Nanobody variants against limonene-1,2-epoxide hydrolase

The starting design is a 116-residue nanobody (VHH), modelled with its third binding loop, CDR3, reaching into a largely hydrophobic pocket of limonene-1,2-epoxide hydrolase.

Target sequence: MTNNKRTIQKYMEGFRETDREKIQSCLTDDVEWEIPGLFHSRGRAAFNNHIVDPGFAGNPIISVTRMTEENDVVIAEGTVLATREDGTSLPLAFCDVFELENGKIRRLTSYLMETGKPASCSGV

Starting nanobody: QLQLVESGGGLVQAGGSLRLSCTASGSKGSLGWFRQGPGKEREFVAVIFAGNGATYYVDSVKGRFTISRDNAKNTLYLQMNSLKSEDTAVYYCAALYFTLGVVPYWGKGTRVTVSS

Co-folded model of the target and the binder:
Amino acid sequence: MTNNKRTIQKYMEGFRETDREKIQSCLTDDVEWEIPGLFHSRGRAAFNNHIVDPGFAGNPIISVTRMTEENDVVIAEGTVLATREDGTSLPLAFCDVFELENGKIRRLTSYLMETGKPASCSGV
Amino acid sequence: QLQLVESGGGLVQAGGSLRLSCTASGSKGSLGWFRQGPGKEREFVAVIFAGNGATYYVDSVKGRFTISRDNAKNTLYLQMNSLKSEDTAVYYCAALYFTLGVVPYWGKGTRVTVSS
């Protein structure tokens, strides 16, 4: 396992545990987080606003099903099962694209979608 | 059960002000405003994060728009001052769920028209 993939494993474990210090340790000072079509944050302090969400109950169940690496880019794919504060489930699929600098995340692009109602255009 | 009901849209002269409201029953998470102008894609306007109440704005509205929330009334506000014609849009309230990204839960929207 490469050093870059170890960083992403640590990052994911930080989210599983809601461990701000562990997550922050994986980031550069000037980290950017891009969520296409929604917003873009810059810096570790701004990133910290995204880590704990009181709209959820408990910690998320995160399954990383694949990590693909080329150069200093790691793509992590998997699922999240979150529980909203009202007890309802929020099943999600993610694809996170990490650009690393010296073993730390410099830029993250997140693709996240709710599952359970897939729209499919099967066939031609 | 989460319900988002926007109100306060309307017609306003350039340079004027308008206050949007969103009743966000059932949400204790982060809330935000997005907008979709004519012929444009939906864009982020502002967010107020749960917990510390930190706010974040798109650059084009900084200094003119203020997001706030009243937790006792479960209501999100957007105070829009010094309105410009480019602020014309349907404004959407959203509940934002952050985990390895963000998943919005959208309101129905309220229309704001800024005339010159």
């Amino acid at each position: 396992m490469t050093n870059n993939k170890r960083t992403i494993q640590k990052y994911m474990e930080g989210f599983r545990e809601t461990d701000r210090e562990k997550i922050q340790s994986c980031l550069t000072d000037d980290v950017e987080w891009e969520i296409p079509g929604l917003f873009h944050s810059r810096g570790r302090a701004a990133f910290n606003n995204h880590i704990v969400d009181p709209g959820f109950a408990g910690n998320p169940i995160i399954s990383v099903t694949r990590m693909t690496e080329e150069n200093d880019v790691v793509i992590a794919e998997g699922t999240v099962l979150a529980t909203r504060e009202d007890g309802t489930s929020l099943p999600l699929a993610f694809c996170d694209v990490f650009e690393l600098e010296n073993g730390k995340i410099r830029r993250l692009t997140s693709y996240l979608m709710e599952t359970g109602k897939p729209a499919s255009c099967s066939g031609v | 059960q989460l319900q988002l009901v926007e109100s306060g849209g309307g017609l306003v002269q350039a340079g004027g002000s308008l206050r949007l409201s969103c009743t966000a029953s059932g949400s204790k998470g982060s809330l935000g405003w997005f907008r979709q102008g004519p012929g444009k894609e939906r864009e982020f306007v502002a967010v107020i994060f749960a917990g510390n109440g930190a706010t974040y704005y798109v650059d084009s509205v900084k200094g003119r728009f203020t997001i706030s929330r009243d937790n006792a009334k479960n209501t999100l506000y957007l105070q829009m001052n010094s309105l410009k014609s480019e602020d014309t849009a349907v404004y959407y309230c959203a509940a934002l769920y952050f985990t390895l990204g963000v998943v919005p839960y959208w309101g129905k929207g309220t229309r704001v028209t800024v005339s010159s």

Every structure and outcome here reflects a computed view of the interface, and nothing is measured at the bench. Residues are numbered sequentially along each chain, not by an antibody scheme.

In the starting pose, binder Leu100 sits among target Met12, Phe15, Ile62, Val80 and Phe94. Earlier in CDR3, Tyr97 lies against target Phe56, Arg84 and Leu90, Phe98 against target Phe39 and His50, and Thr99 against target Phe56. Further along, Val102 meets target Ile35 and Leu38, and Val103 meets target Leu92 and Leu112. Binder Phe34, Pro104 and Trp106 also gather around Leu38, and binder Phe44 rests on Phe39. CDR2 faces target Asn49, His50 and Pro54, while CDR1 reaches target Glu85. Each variant is compared with the reference, meaning the best design so far, which at first is the starting design.

1. Binder Gly29 to Tyr, in CDR1, is expected to hurt badly. The glycine only grazes target Asp53 and Gly55, and with tyrosine the model cannot place the nanobody reliably. There may be no room for a ring beside this target loop, or CDR1 may need a backbone shape that glycine adopts easily. The starting design stays the reference.

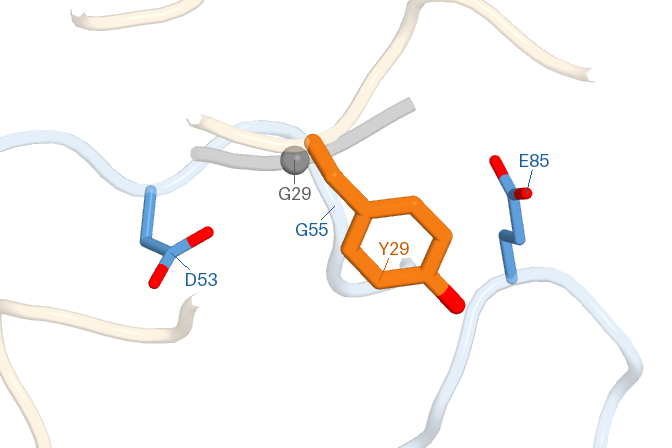
Binder Gly29 to Tyr near target Asp53, Gly55 and Glu85, with the old residue gray, the new one orange and target residues blue. Each close-up shows one of several predicted models, with close polar atoms joined by dashes; the text counts only contacts that most of the models share.

2. Changing binder Tyr97 to Trp, in CDR3, is expected to do considerable harm. Tyrosine fits against target Phe56, Arg84 and Leu90, whereas the tryptophan variant has no dependable pose. The larger double ring may be a poor match for that space. Tyr97 is kept.

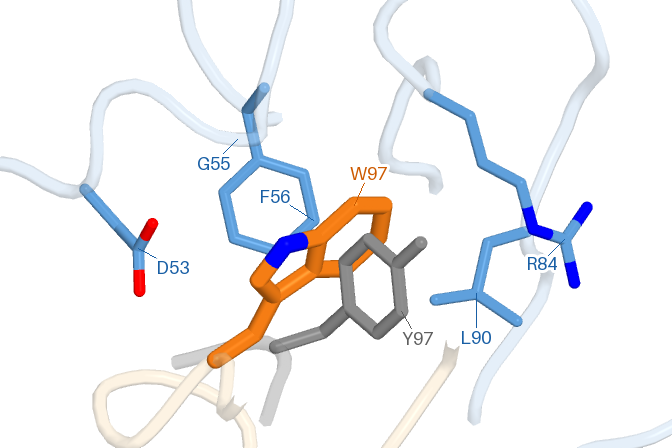
Binder Tyr97 to Trp, with target Phe56, Arg84 and Leu90.

3. Binder Phe98 to Arg, also in CDR3, is expected to hurt severely and is dropped. Phenylalanine lies against target Phe39 and His50 while its backbone hydrogen bonds to target Asp53. With arginine, the placement becomes uncertain. A positive charge near an aspartate can look attractive, but it probably cannot make up for removing a ring from among aromatic neighbours.

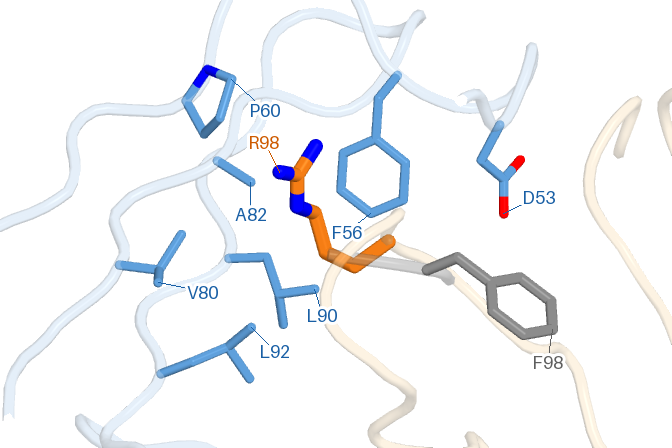
Binder Phe98 to Arg, with target residues including Asp53, Phe56, Pro60 and Val80.

4. Trimming binder Val102 to Ala, in CDR3, is expected to hurt a great deal. Valine's branched side chain touches target Ile35 and Leu38, and the alanine variant yields no trustworthy complex. A lone methyl group is likely too small to cover this hydrophobic strand surface. The reference is unchanged.

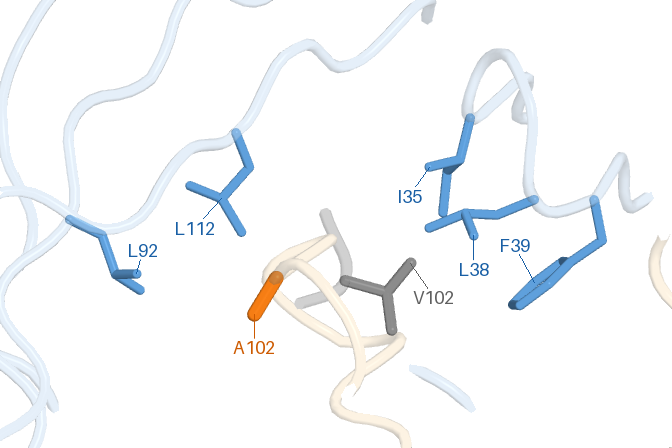
Binder Val102 to Ala, laid onto the reference pose, with target Ile35, Leu38, Phe39, Leu92 and Leu112.

5. Binder Thr99 to Ser, in the middle of CDR3, is expected to be very damaging. Threonine rests on target Phe56, while serine leaves the pose unresolved. Both carry a hydroxyl, so the missing methyl group probably matters, either for packing or for restraining the loop. Thr99 stays.

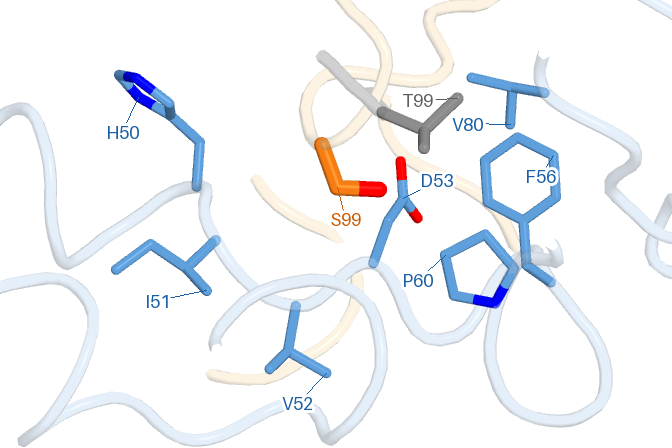
Binder Thr99 to Ser, with target residues including His50, Asp53 and Phe56.

6. Binder Val102 to Pro is expected to hurt, though less than alanine does. Proline keeps the contact with target Ile35 but gives up Leu38, and binder Thr99 picks up a contact with target Val80. The two changes at position 102 suggest that proline's ring supplies part of the needed hydrophobic bulk, while valine's fork spans both target residues. Valine is retained.

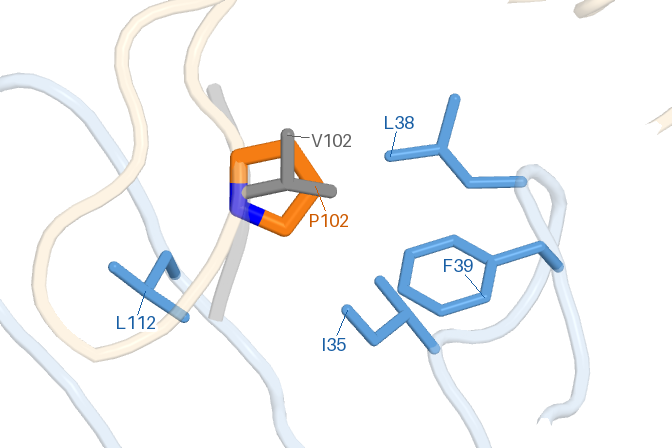
Binder Val102 to Pro, with target Ile35, Leu38, Phe39 and Leu112.

7. Binder Tyr56 to Met, at the end of CDR2, is expected to help. Tyrosine hydrogen bonds to the backbone of target His40, and methionine trades that bond for packing against target Phe39 and Ser41. Elsewhere, binder Tyr105 gains hydrogen bonds to target Arg84 and Glu114. A flexible, nonpolar side chain may lie more comfortably along this strand, although the distant bonds could also contribute. This variant becomes the reference.

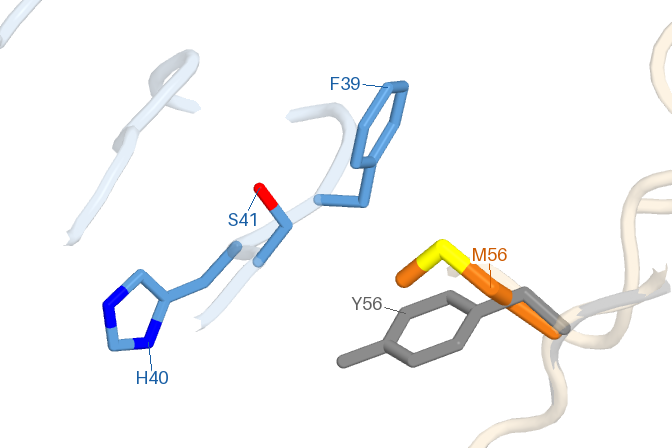
Binder Tyr56 to Met, with target Phe39, His40 and Ser41.

8. Replacing binder Pro104 with Gly, late in CDR3, is expected to hurt sharply. Proline sits on target Leu38, but glycine only brushes target Arg84, and the pose shifts. Binder Thr99 leaves target Phe56 for Phe15 and hydrogen bonds to the backbone of target His50. Binder Phe44 loses target Phe39, and binder Leu100 loses target Met12. Proline's rigidity probably holds the loop in register, and the new bonds do not appear to compensate. Pro104 is kept.

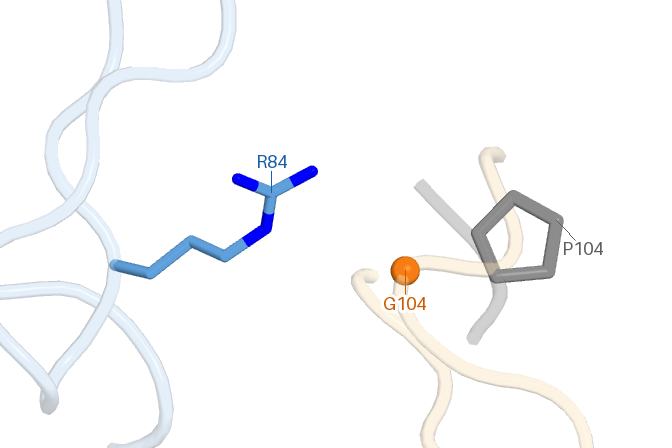
Binder Pro104 to Gly near target Arg84, with the reference binder laid onto the variant's pose.

9. Binder Leu100 to Phe, at the tip of CDR3, is expected to hurt. Both side chains touch target Met12, Phe15, Ile62, Val80 and Phe94, so the contacts alone do not explain the difference. The pocket may accommodate a branched aliphatic group more easily than a larger, flat ring. The reference keeps leucine.

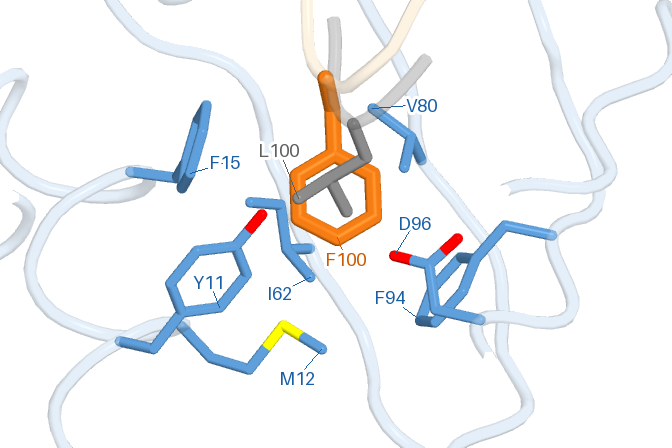
Binder Leu100 to Phe, with target residues including Met12, Phe15, Ile62, Val80 and Phe94.

10. In CDR1, binder Ser27 to Tyr is expected to help. Serine makes only glancing contact with target Glu85, and tyrosine lightly touches both Glu85 and Gly55. The ring may give some cover between these target loops, though such faint contacts make this a tentative explanation. Tyr27 joins Met56 in the reference.

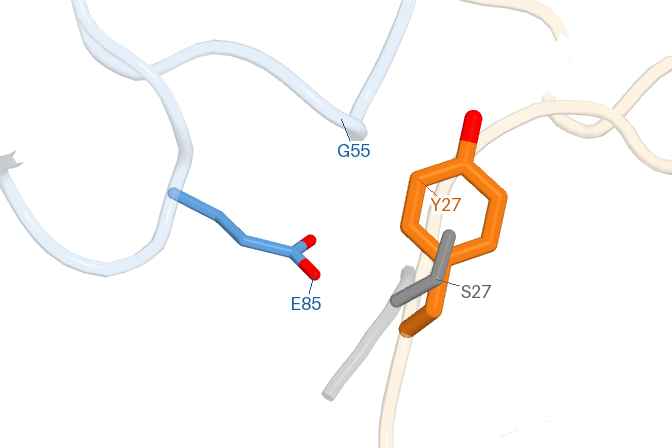
Binder Ser27 to Tyr, with target Gly55 and Glu85.

11. Binder Lys28 to Arg, next along CDR1, is expected to make little difference. Either residue lies against target Glu85 and hydrogen bonds to it through the binder backbone, which may be why one long, positive side chain can stand in for the other. Binder Phe98 loses a contact with target Trp33 that the reference now has, at no clear cost. Lys28 stays.

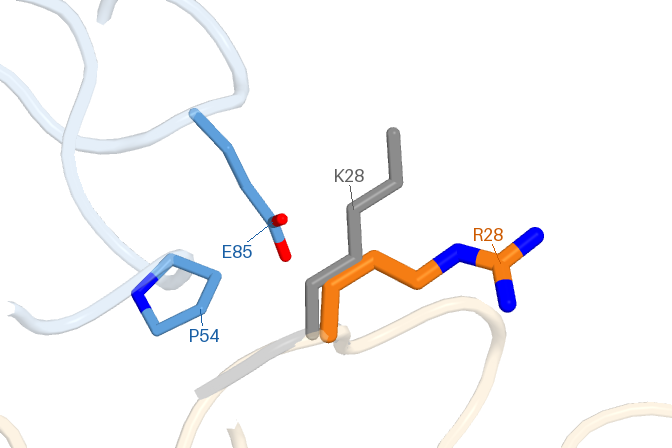
Binder Lys28 to Arg, with target Pro54 and Glu85.

12. Binder Tyr27 to Ala is expected to hurt greatly and is not carried forward. The light touches on target Gly55 and Glu85 disappear, leaving alanine with no consistent partner, and binder Phe98 loses its packing against target Trp33 and Asp53. Since tyrosine also outranks serine, a large side chain at this edge may help seat CDR3 indirectly.

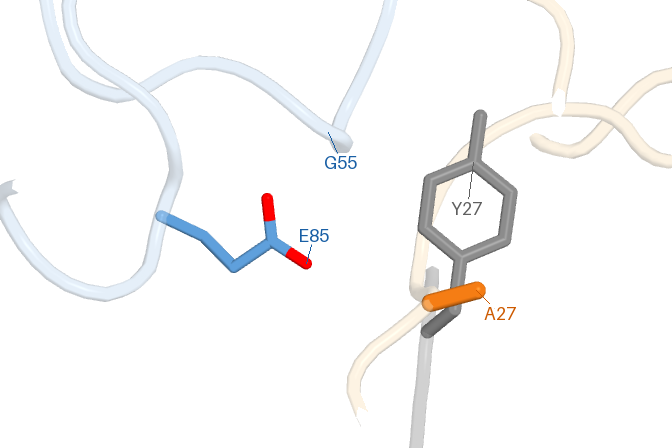
Binder Tyr27 to Ala, with target Gly55 and Glu85.

13. Binder Tyr97 to Trp, now alongside Tyr27 and Met56, is again expected to do serious harm. In this reference, tyrosine contacts target Gly55, Phe56 and Arg84. Tryptophan contacts Phe56, Arg84 and Leu90 in a displaced pose. Binder Phe98 stops packing against target Trp33 and Asp53, and binder Thr99 exchanges target Phe56 for a hydrogen bond to the backbone of target His50. The bigger ring seems to fit only by unseating its neighbours, and tyrosine remains.

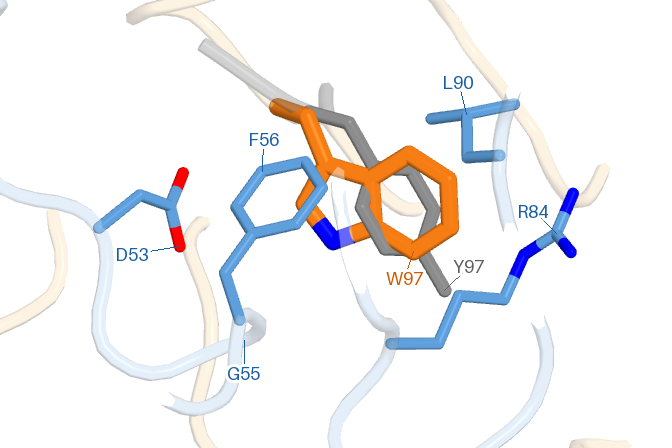
Binder Tyr97 to Trp, with target Asp53, Gly55, Phe56, Arg84 and Leu90.

14. Binder Tyr97 to Lys is expected to hurt heavily. Where tyrosine settles against target Gly55, Phe56 and Arg84, lysine gives no reliable pose. It lacks a flat aromatic face and would bring a positive charge close to Arg84, and either could be responsible. The reference stands.

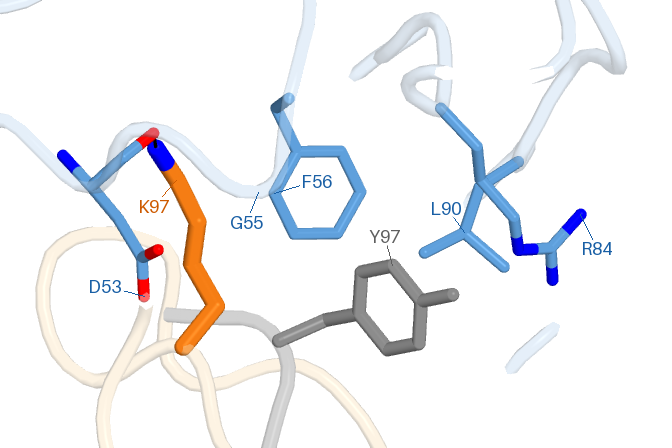
Binder Tyr97 to Lys, with target residues including Gly55, Phe56 and Arg84.

15. In CDR2, binder Phe49 to Leu is expected to hurt by a wide margin. Leucine still reaches target Asn49 and His50, so the contacts offer no clear cause. A broad ring may cover these helix residues, particularly the histidine, better than a smaller aliphatic group. Phe49 is kept.

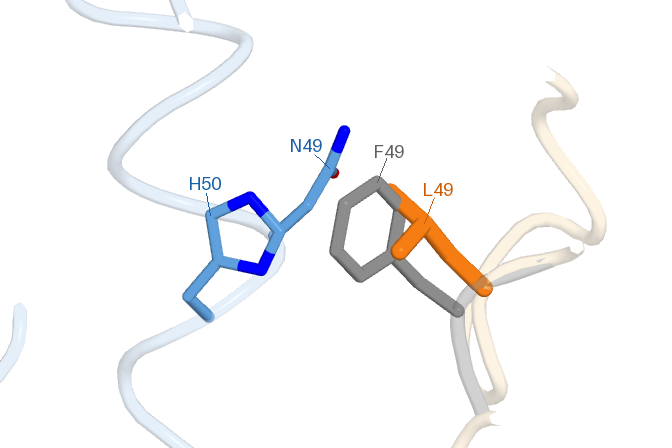
Binder Phe49 to Leu, with target Asn49 and His50.

16. Binder Leu96 to Lys, near the base of CDR3, is expected to be very harmful. Leucine hardly reaches target Asp53, yet lysine leaves the model unsure of the whole arrangement, despite the chance of a salt bridge. So faint a contact does not account for this, and leucine may instead support the loop from within. The change is dropped.

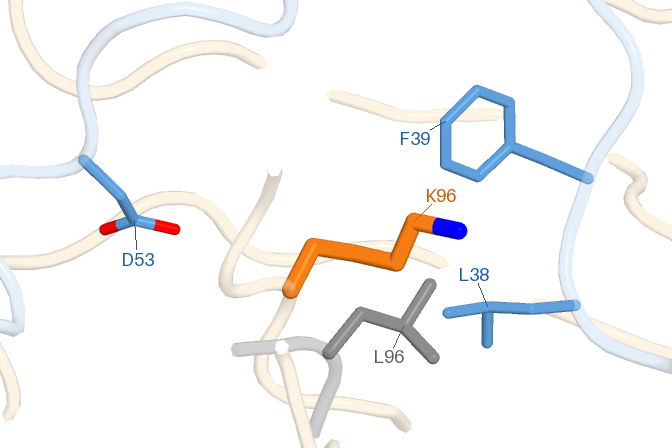
Binder Leu96 to Lys, with target Leu38, Phe39 and Asp53.

17. Changing binder Tyr97 to Arg is expected to hurt badly. Tyrosine's fit against target Gly55, Phe56 and Arg84 gives way to an uncertain pose. Arginine has a flat end group but shares lysine's charge. Taken with tryptophan, these results suggest a site suited to an uncharged ring of about tyrosine's size. Tyr97 stays in the reference.

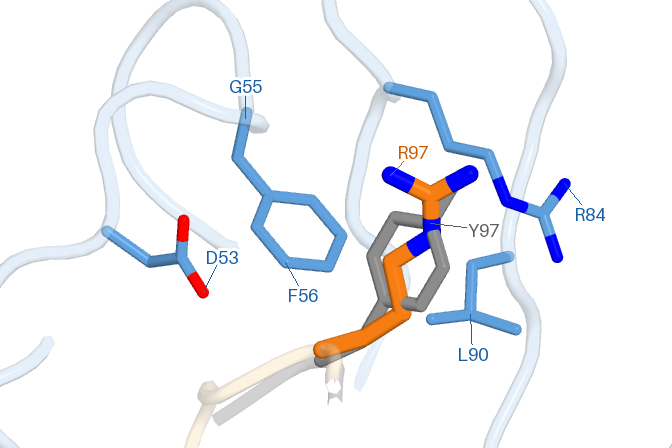
Binder Tyr97 to Arg, with target residues including Gly55, Phe56 and Arg84.

18. Binder Ala50 to Gly, in CDR2, is expected to help. Alanine presses against target Pro54, whereas glycine only skims it. Removing the methyl group may relieve crowding or let CDR2 bend more favorably around the target loop. Gly50 is carried into the reference.

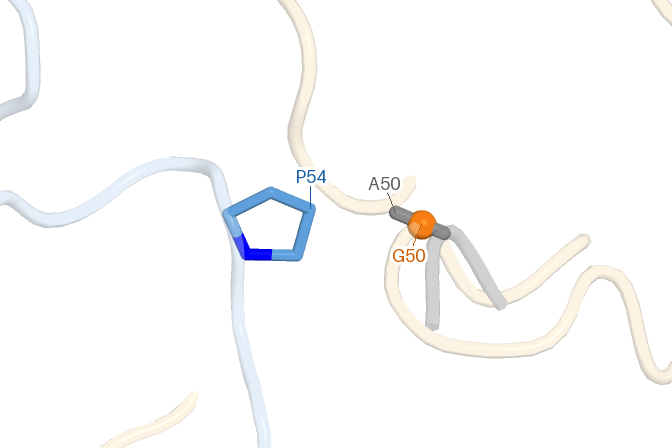
Binder Ala50 to Gly, with target Pro54.

19. Binder Gly50 to Tyr is expected to hurt severely. Tyrosine turns the faint touch on target Pro54 into firm contact, but binder Lys28 loses its own contact with that proline. Binder Asn52 also loses its hydrogen bond to target Asn49, and binder Phe98 parts from target Trp33. With glycine ahead of both alanine and tyrosine, bulk here appears to obstruct the surrounding interface. Glycine remains.

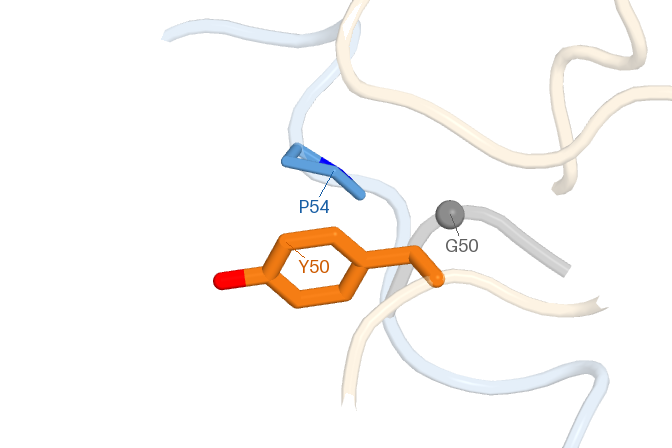
Binder Gly50 to Tyr, with target Pro54.

The best design overall is variant 18, which combines Ser27 to Tyr, Ala50 to Gly and Tyr56 to Met. It ranks far above the starting design, and its interface is predicted with confidence.

Final nanobody: QLQLVESGGGLVQAGGSLRLSCTASGYKGSLGWFRQGPGKEREFVAVIFGGNGATMYVDSVKGRFTISRDNAKNTLYLQMNSLKSEDTAVYYCAALYFTLGVVPYWGKGTRVTVSS

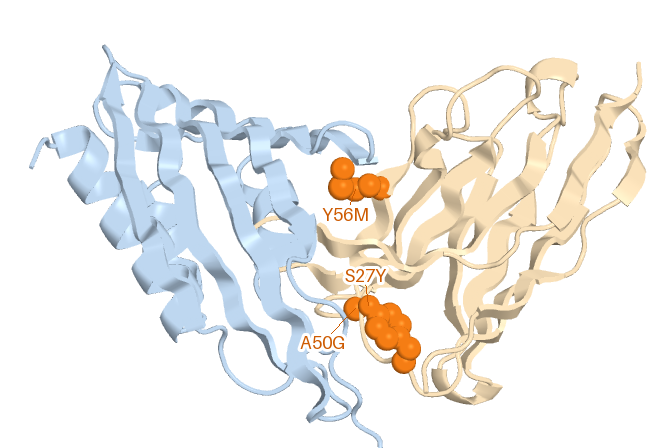
The whole final complex, with the target pale blue, the binder pale orange and the side chains that differ from the start as orange spheres.

Against this target, the predictions favor a closely fitted, mostly hydrophobic CDR3. Its core is binder Tyr97 beside target Phe56 and Arg84, binder Phe98 among target Trp33, Phe39 and His50, and binder Leu100 in the nonpolar pocket. The loop does best with a branched threonine at 99, a valine at 102 spanning target Ile35 and Leu38, a rigid proline at 104 and a supporting leucine at 96. Binder Phe34, Phe44, Val103 and Trp106 add packing, and Asn52 and Tyr105 add hydrogen bonds, though no variant tests these positions.

Around that core, the predictions favor an aromatic ring at binder position 49, glycine at 50 opposite target Pro54, methionine at 56 along the target strand, and tyrosine at 27. Lysine and arginine serve about equally at 28. They disfavor positive charges at binder positions 96 to 98, larger rings at 97, phenylalanine at 100, bulk at 29 or 50, and smaller side chains at 27, 49, 99, 102 or 104.